Nanobody variants against an ArsR family transcriptional regulator

The target is an ArsR family transcriptional regulator from Rhodocyclales, or possibly one domain of it. The site is a mostly helical surface with adjoining loops, where hydrophobic side chains sit among charged ones.

Target sequence: MSTTAEREATRIRRRAILSVLLFADVQTMPVRRLRDELEALYGQVVTVDRVRADVLWLADVGLVRAGADVAALTEDGRDVVLERKPMPGEA

Starting nanobody (VHH): QLQLVESGGGLVQAGGSMRLSCAASGTISGLSVGWHRQAPGKQRELVAKIFKGKTIYDDSVKGRFTISRDNTKNTVYLQMNSLKVEDTAVYYCAAEDDLGFPPRYWGQGTQVTVSS

A model of the two together, with the target as the first chain:
Amino acid sequence: MSTTAEREATRIRRRAILSVLLFADVQTMPVRRLRDELEALYGQVVTVDRVRADVLWLADVGLVRAGADVAALTEDGRDVVLERKPMPGEA
Amino acid sequence: QLQLVESGGGLVQAGGSMRLSCAASGTISGLSVGWHRQAPGKQRELVAKIFKGKTIYDDSVKGRFTISRDNTKNTVYLQMNSLKVEDTAVYYCAAEDDLGFPPRYWGQGTQVTVSS
């Protein structure tokens, strides 16, 4: 059972992933580079496996397309980070 | 905590230019800062956003508006060229905290009115 702090950290990281992708070339990035950008831009030091799990979660809710260790922002994902749609599970 | 104050708005003729400023009460160099606008009866919409040297623009303003940042003055600018009547709106400066979007900090807004 995860704590409130762990759930919040996960929410923050998933939002940051969408923001990093928004600014990326063709809104696509390898997962390892995404991990590096989370540290560089947000000070978040996390494993590649953690980021891969977040990318898979984001893909399940339709905000990214997950390829072979690559994440690309979908139209819905762009709408969420631009605040045209709410983040799933945050009401 | 962080306070944002917009300035530079006013009345301008179509085809004209105007520069908006957003002065922050503290350091914004590590934060995402954006300009939003809201016309009467419309939803507030993102116009431009800047984050660590990267910029994003709404399609309706690409090529006409430029967002920039002066970290020594804790100020973000929106240079608006080739203004159109449809650019008429209240323009708001907004900043995200270190938690990312949505923005936590909003200015009071500055009116931009473009007359034909």

Numbering is sequential along each chain, not by an antibody scheme. All structures and outcomes here come from prediction, with nothing measured at the bench.

In the starting model, the binder's CDR2 covers target F23, L41 and Y42, and its D58 pairs with target R84. CDR3 reaches target I12, R15, L18, V80, V81 and E83, while framework L46 rests on target L82. Each design is made from and compared with the reference, the best design so far.

Design 1 carries F101G in CDR3, and the modelled interface deteriorates sharply. Binder F101 lies against target R15, L18, V80 and V81, and its backbone hydrogen bonds to R15. With glycine the binder cannot be placed reliably, which suggests that the starting arrangement depends on the ring's packing or on a less flexible loop.

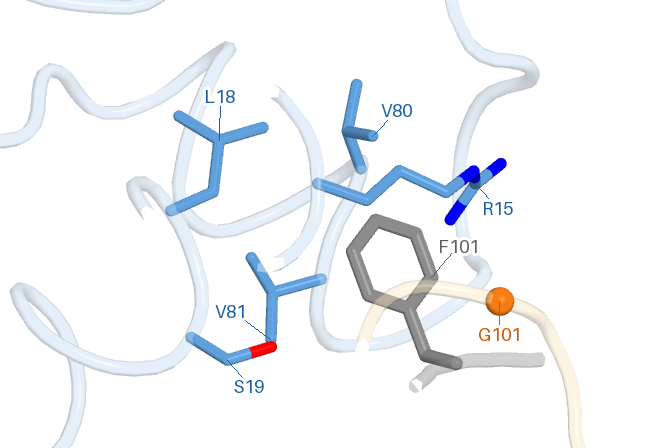
F101G, with the old side chain in gray, the new residue in orange and target R15, L18, S19, V80 and V81 in blue. Throughout, dashed lines are the polar contacts of just the one model drawn; the discussion ignores those that don't recur across predictions.

Design 2, F51I/P102L, is a far poorer predicted binder. In the reference, F51 of CDR2 meets target F23, L41 and Y42, and P102 of CDR3 meets target E83. Isoleucine branches close to the backbone and leucine removes proline's constraint, but no dependable complex emerges to show which change matters.

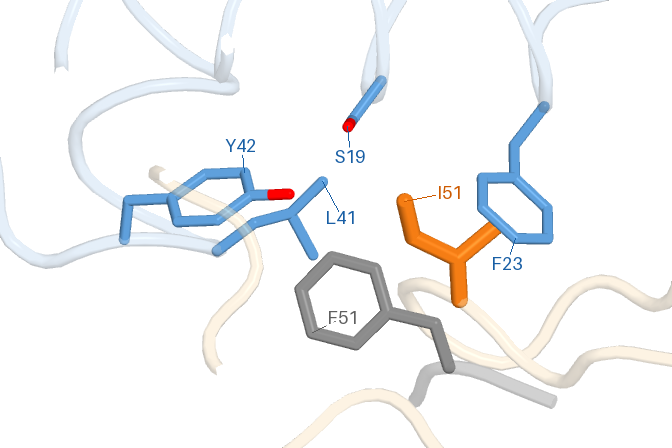
F51I laid onto the reference pose, with target S19, F23, L41 and Y42.

Design 3 introduces L99K in CDR3, and the modelled interface improves. Lysine lies against target I12 as leucine did. Its methylene chain can supply nonpolar contact while the charged tip stays solvated, though the unchanged contact does not explain the gain. L99K is carried forward.

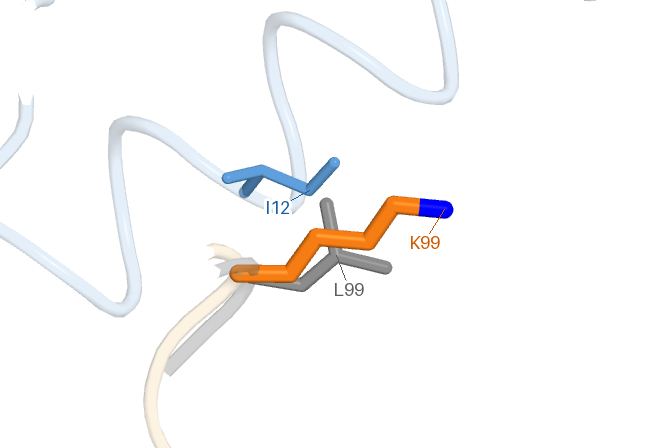
L99K beside target I12.

With K99R/F101G, design 4 fares much worse in the prediction. Binder R99 keeps the contact with target I12 and adds a backbone hydrogen bond to Q44, and binder P102 settles against target R15. G101, however, only grazes R15 and gives up L18, V80 and V81. The new contacts apparently do not make up for that loss.

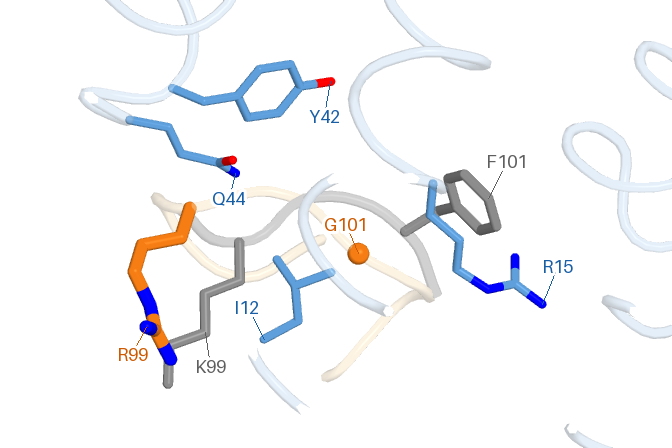
K99R/F101G, with the old binder laid onto the new pose, near target I12, R15, Y42 and Q44.

Design 5 combines I56M/P102R, and the modelled interface deteriorates greatly. In the reference, I56 of CDR2 sits on target L22 and F23, while binder P102 brushes target R15 and E83. The variant has no well-defined placement. A more flexible side chain on the hydrophobic patch or a positive charge near R15 could be responsible.

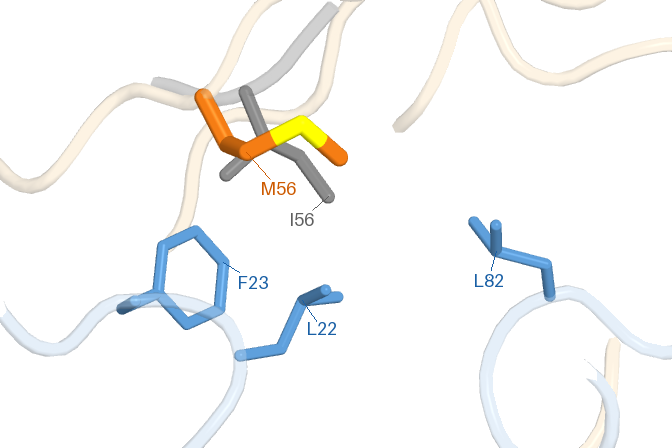
I56M with target L22, F23 and L82.

Design 6, F101R/P103Y, is a much poorer predicted binder. These CDR3 mutations put a charge where the ring met target R15, L18, V80 and V81, and a bulky aromatic where proline skimmed target E83. The model is too uncertain to show new contacts, so charge repulsion and a reshaped loop both remain possible.

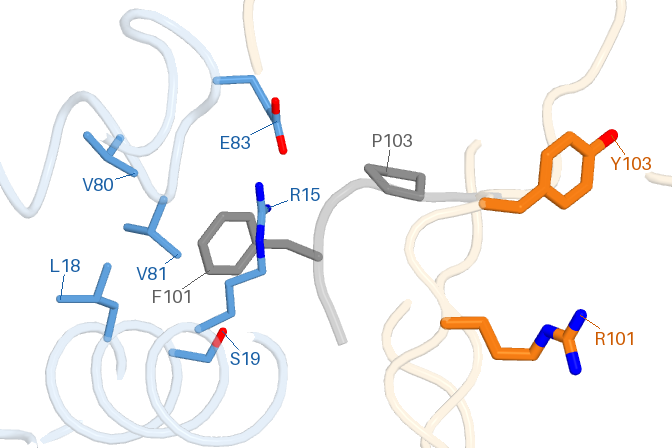
F101R/P103Y on the reference pose, with target R15, L18, S19, V80, V81 and E83.

For design 7, D98L/F101Y, the modelled interface is far worse. D98 of CDR3 has only a glancing contact with target Y42, whereas binder F101 is well seated beside target L18, V80 and V81. Tyrosine's hydroxyl may be costly to bury there, but with a second mutation and no trustworthy pose this is conjecture.

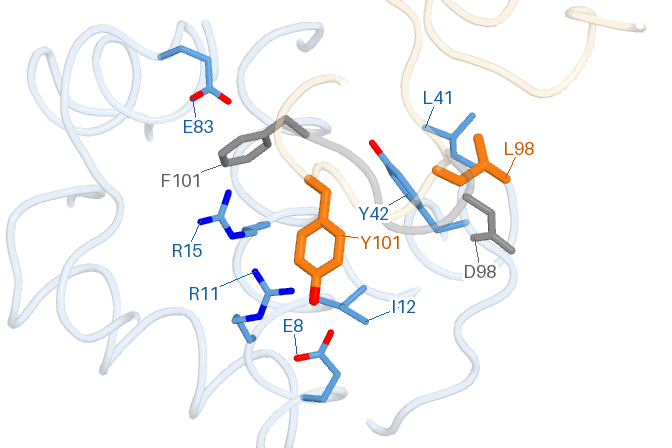
D98L/F101Y on the reference pose, with target residues including I12, R15, L41, Y42 and E83.

Design 8 carries K54I/F101Y, and predicted binding falls steeply. K54 of CDR2 lies along target F23 and forms a salt bridge with E37, which isoleucine cannot make. The binder again finds no settled position. F101Y is shared with the previous design and so is suspect, although neither design isolates it.

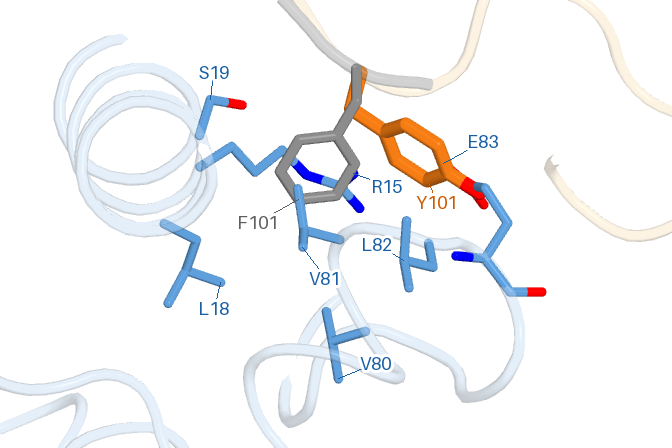
F101Y on the reference pose, with target residues including R15, L18, V80 and V81.

Design 9, F51L/I56L, is a better predicted binder. Both CDR2 positions keep their target partners: F23, L41 and Y42 for L51, and L22 and F23 for L56. The gain comes despite loss of the salt bridge from binder D58 to target R84. Leucine's shape may fit this hydrophobic patch better at one or both positions, and both mutations join the reference.

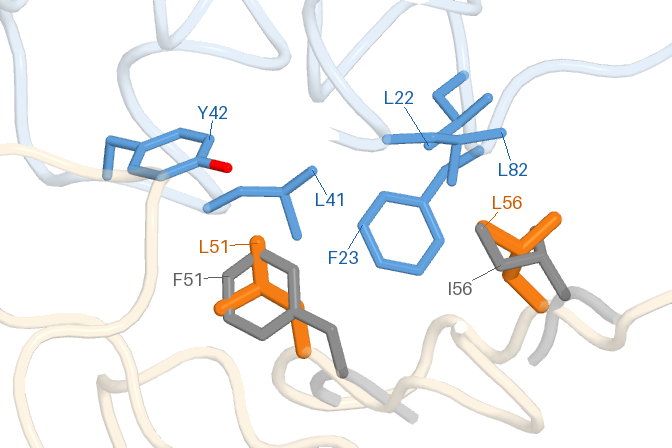
F51L/I56L with target L22, F23, L41, Y42 and L82.

Design 10 makes D98W/F101Q, and the modelled interface deteriorates severely. Binder D98, now just grazing target I12, becomes a large aromatic, and the ring against target R15, L18, V80 and V81 becomes a polar amide. Crowding or lost hydrophobic contact could explain why no reliable complex is predicted.

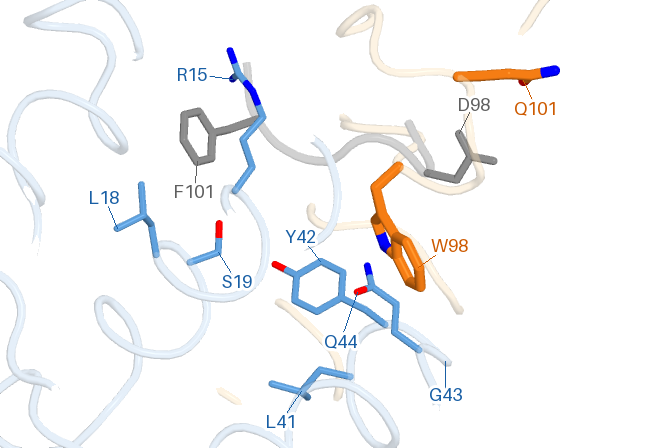
D98W/F101Q on the reference pose, with target residues including R15, L18, Y42 and Q44.

Design 11, the single mutation L51V, is a far poorer predicted binder. Leucine spans target F23, L41 and Y42, but valine reaches only L41. Binder K52 also loses its hydrogen bond to the backbone of target A40, and binder K54 comes off target F23. Position 51 seems to need reach, and branching near the backbone may hurt too, which would fit the design containing F51I.

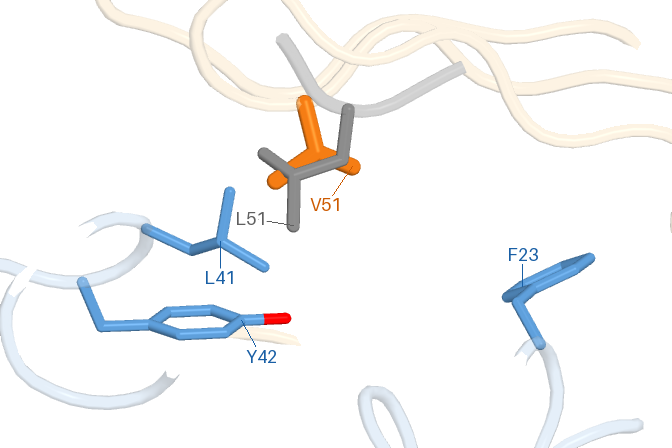
L51V with target F23, L41 and Y42.

Design 12, R104K, leaves the modelled interface essentially unchanged. Neither side chain at this CDR3 position makes a persistent contact with the target, and the positive charge is conserved. The reference keeps R104.

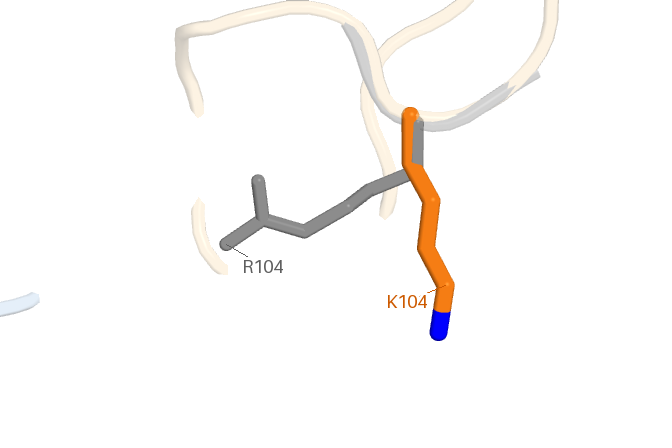
R104K, with no target residue close enough to draw.

Design 13 carries F101R alone, and the modelled interface deteriorates markedly. Where phenylalanine lay against target R15, L18, V80 and V81, arginine yields no convincing placement. Here the loss belongs to one mutation, and a plausible reason is that a cation suits neither the nonpolar side chains nor the neighboring R15.

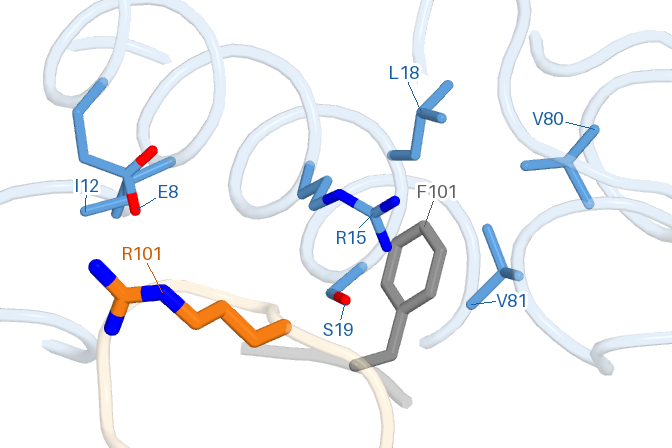
F101R on the reference pose, with target residues including I12, R15, L18, V80 and V81.

Design 14 combines D58E/F101G, and the modelled interface improves greatly. In CDR2, D58 had no lasting contact, but the longer E58 lies against target L82 and R84 and forms a salt bridge with R84. The pose shifts and the binder's framework engages: H36 hydrogen bonds to target E83, E45 pairs with target R84, and L46 makes a backbone-to-backbone hydrogen bond with target L82.

CDR3 meanwhile gives up contacts. G101 only skims target I12 and R15, binder K99 leaves target I12, and binder P102 leaves target E83. Since F101G is damaging in designs 1 and 4, its effect depends on the surrounding sequence. Removing the ring may permit a shift that pays off when glutamate can hold the new position. Both mutations are carried forward.

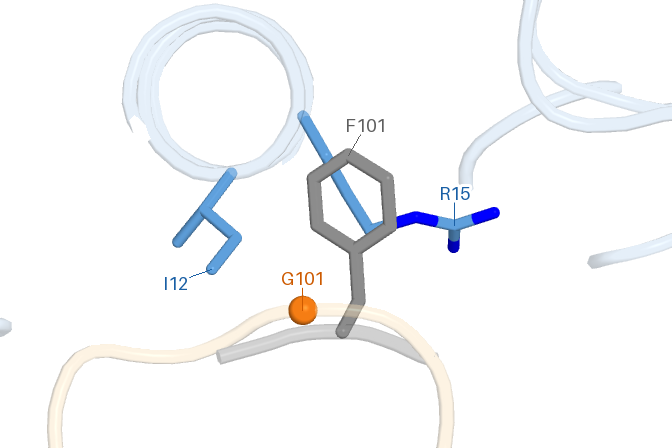
F101G, with the old binder laid onto the new pose, near target I12 and R15.

Design 15, K54R/E96D, is a much poorer predicted binder. In the reference, binder K54 lies across target F23 and L41, and E96 of CDR3 lightly touches target Y42. Both charges are conserved, yet the model no longer places the binder with confidence. Side-chain size or shape presumably matters, but the contacts do not say at which position.

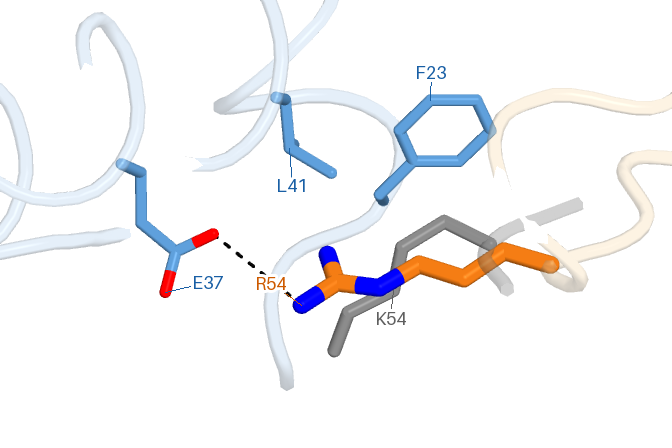
K54R with target F23, E37 and L41.

With E58S in design 16, the modelled interface deteriorates strongly. Serine holds neither target L82 nor R84, and the framework bonds from H36, E45 and L46 to target E83, R84 and L82 disappear as well. A salt bridge regained between binder K54 and target E37 does not compensate. This suggests that E58 anchors the shifted pose when position 101 is glycine.

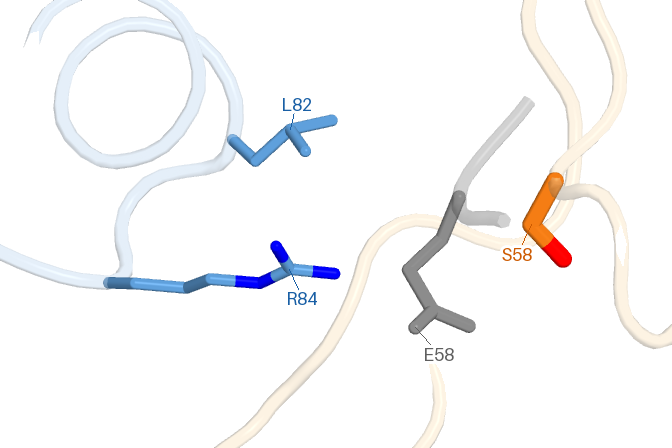
E58S with target L82 and R84.

The best design overall is design 14, which carries F51L/I56L/D58E/L99K/F101G. It is a far better predicted binder than the start, and its interface is modelled with confidence.

Final sequence: QLQLVESGGGLVQAGGSMRLSCAASGTISGLSVGWHRQAPGKQRELVAKILKGKTLYEDSVKGRFTISRDNTKNTVYLQMNSLKVEDTAVYYCAAEDDKGGPPRYWGQGTQVTVSS

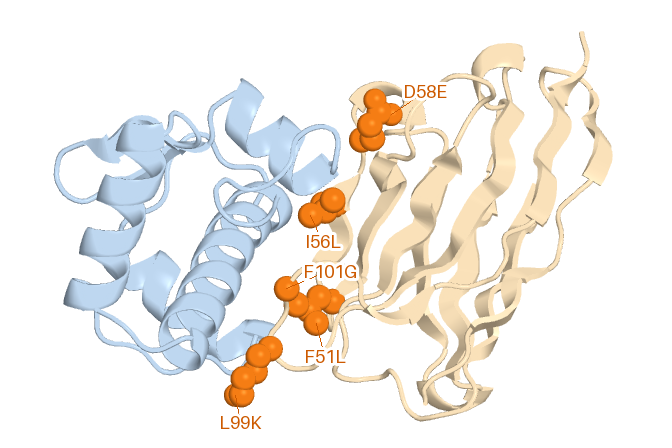
The final complex, with the target in pale blue, the binder in pale orange and side chains that differ from the start as orange spheres.

The predictions favor a binder that covers the target's hydrophobic L22, F23, L41 and Y42 with CDR2. Leucines at binder positions 51 and 56 do best as a pair, supported by the lysines at 49, 52 and 54, which add packing and, for 49 and 52, hydrogen bonds. At target L82, E83 and R84, the models favor a long acidic side chain, glutamate, at binder position 58, together with framework H36, E45 and L46. Framework D59 and K62 add salt bridges to target R78 and D25. In CDR3, lysine is preferred to leucine at 99, and in the final pose it hydrogen bonds to target G43 and Q44.

At binder position 101 the predictions favor phenylalanine in the original pose, and glycine only alongside E58. They argue against valine at 51, serine at 58 and arginine at 101. Other polar residues at 101, replacements of binder P102 or P103, and K54R/E96D also warrant caution, though that evidence comes only from paired mutations.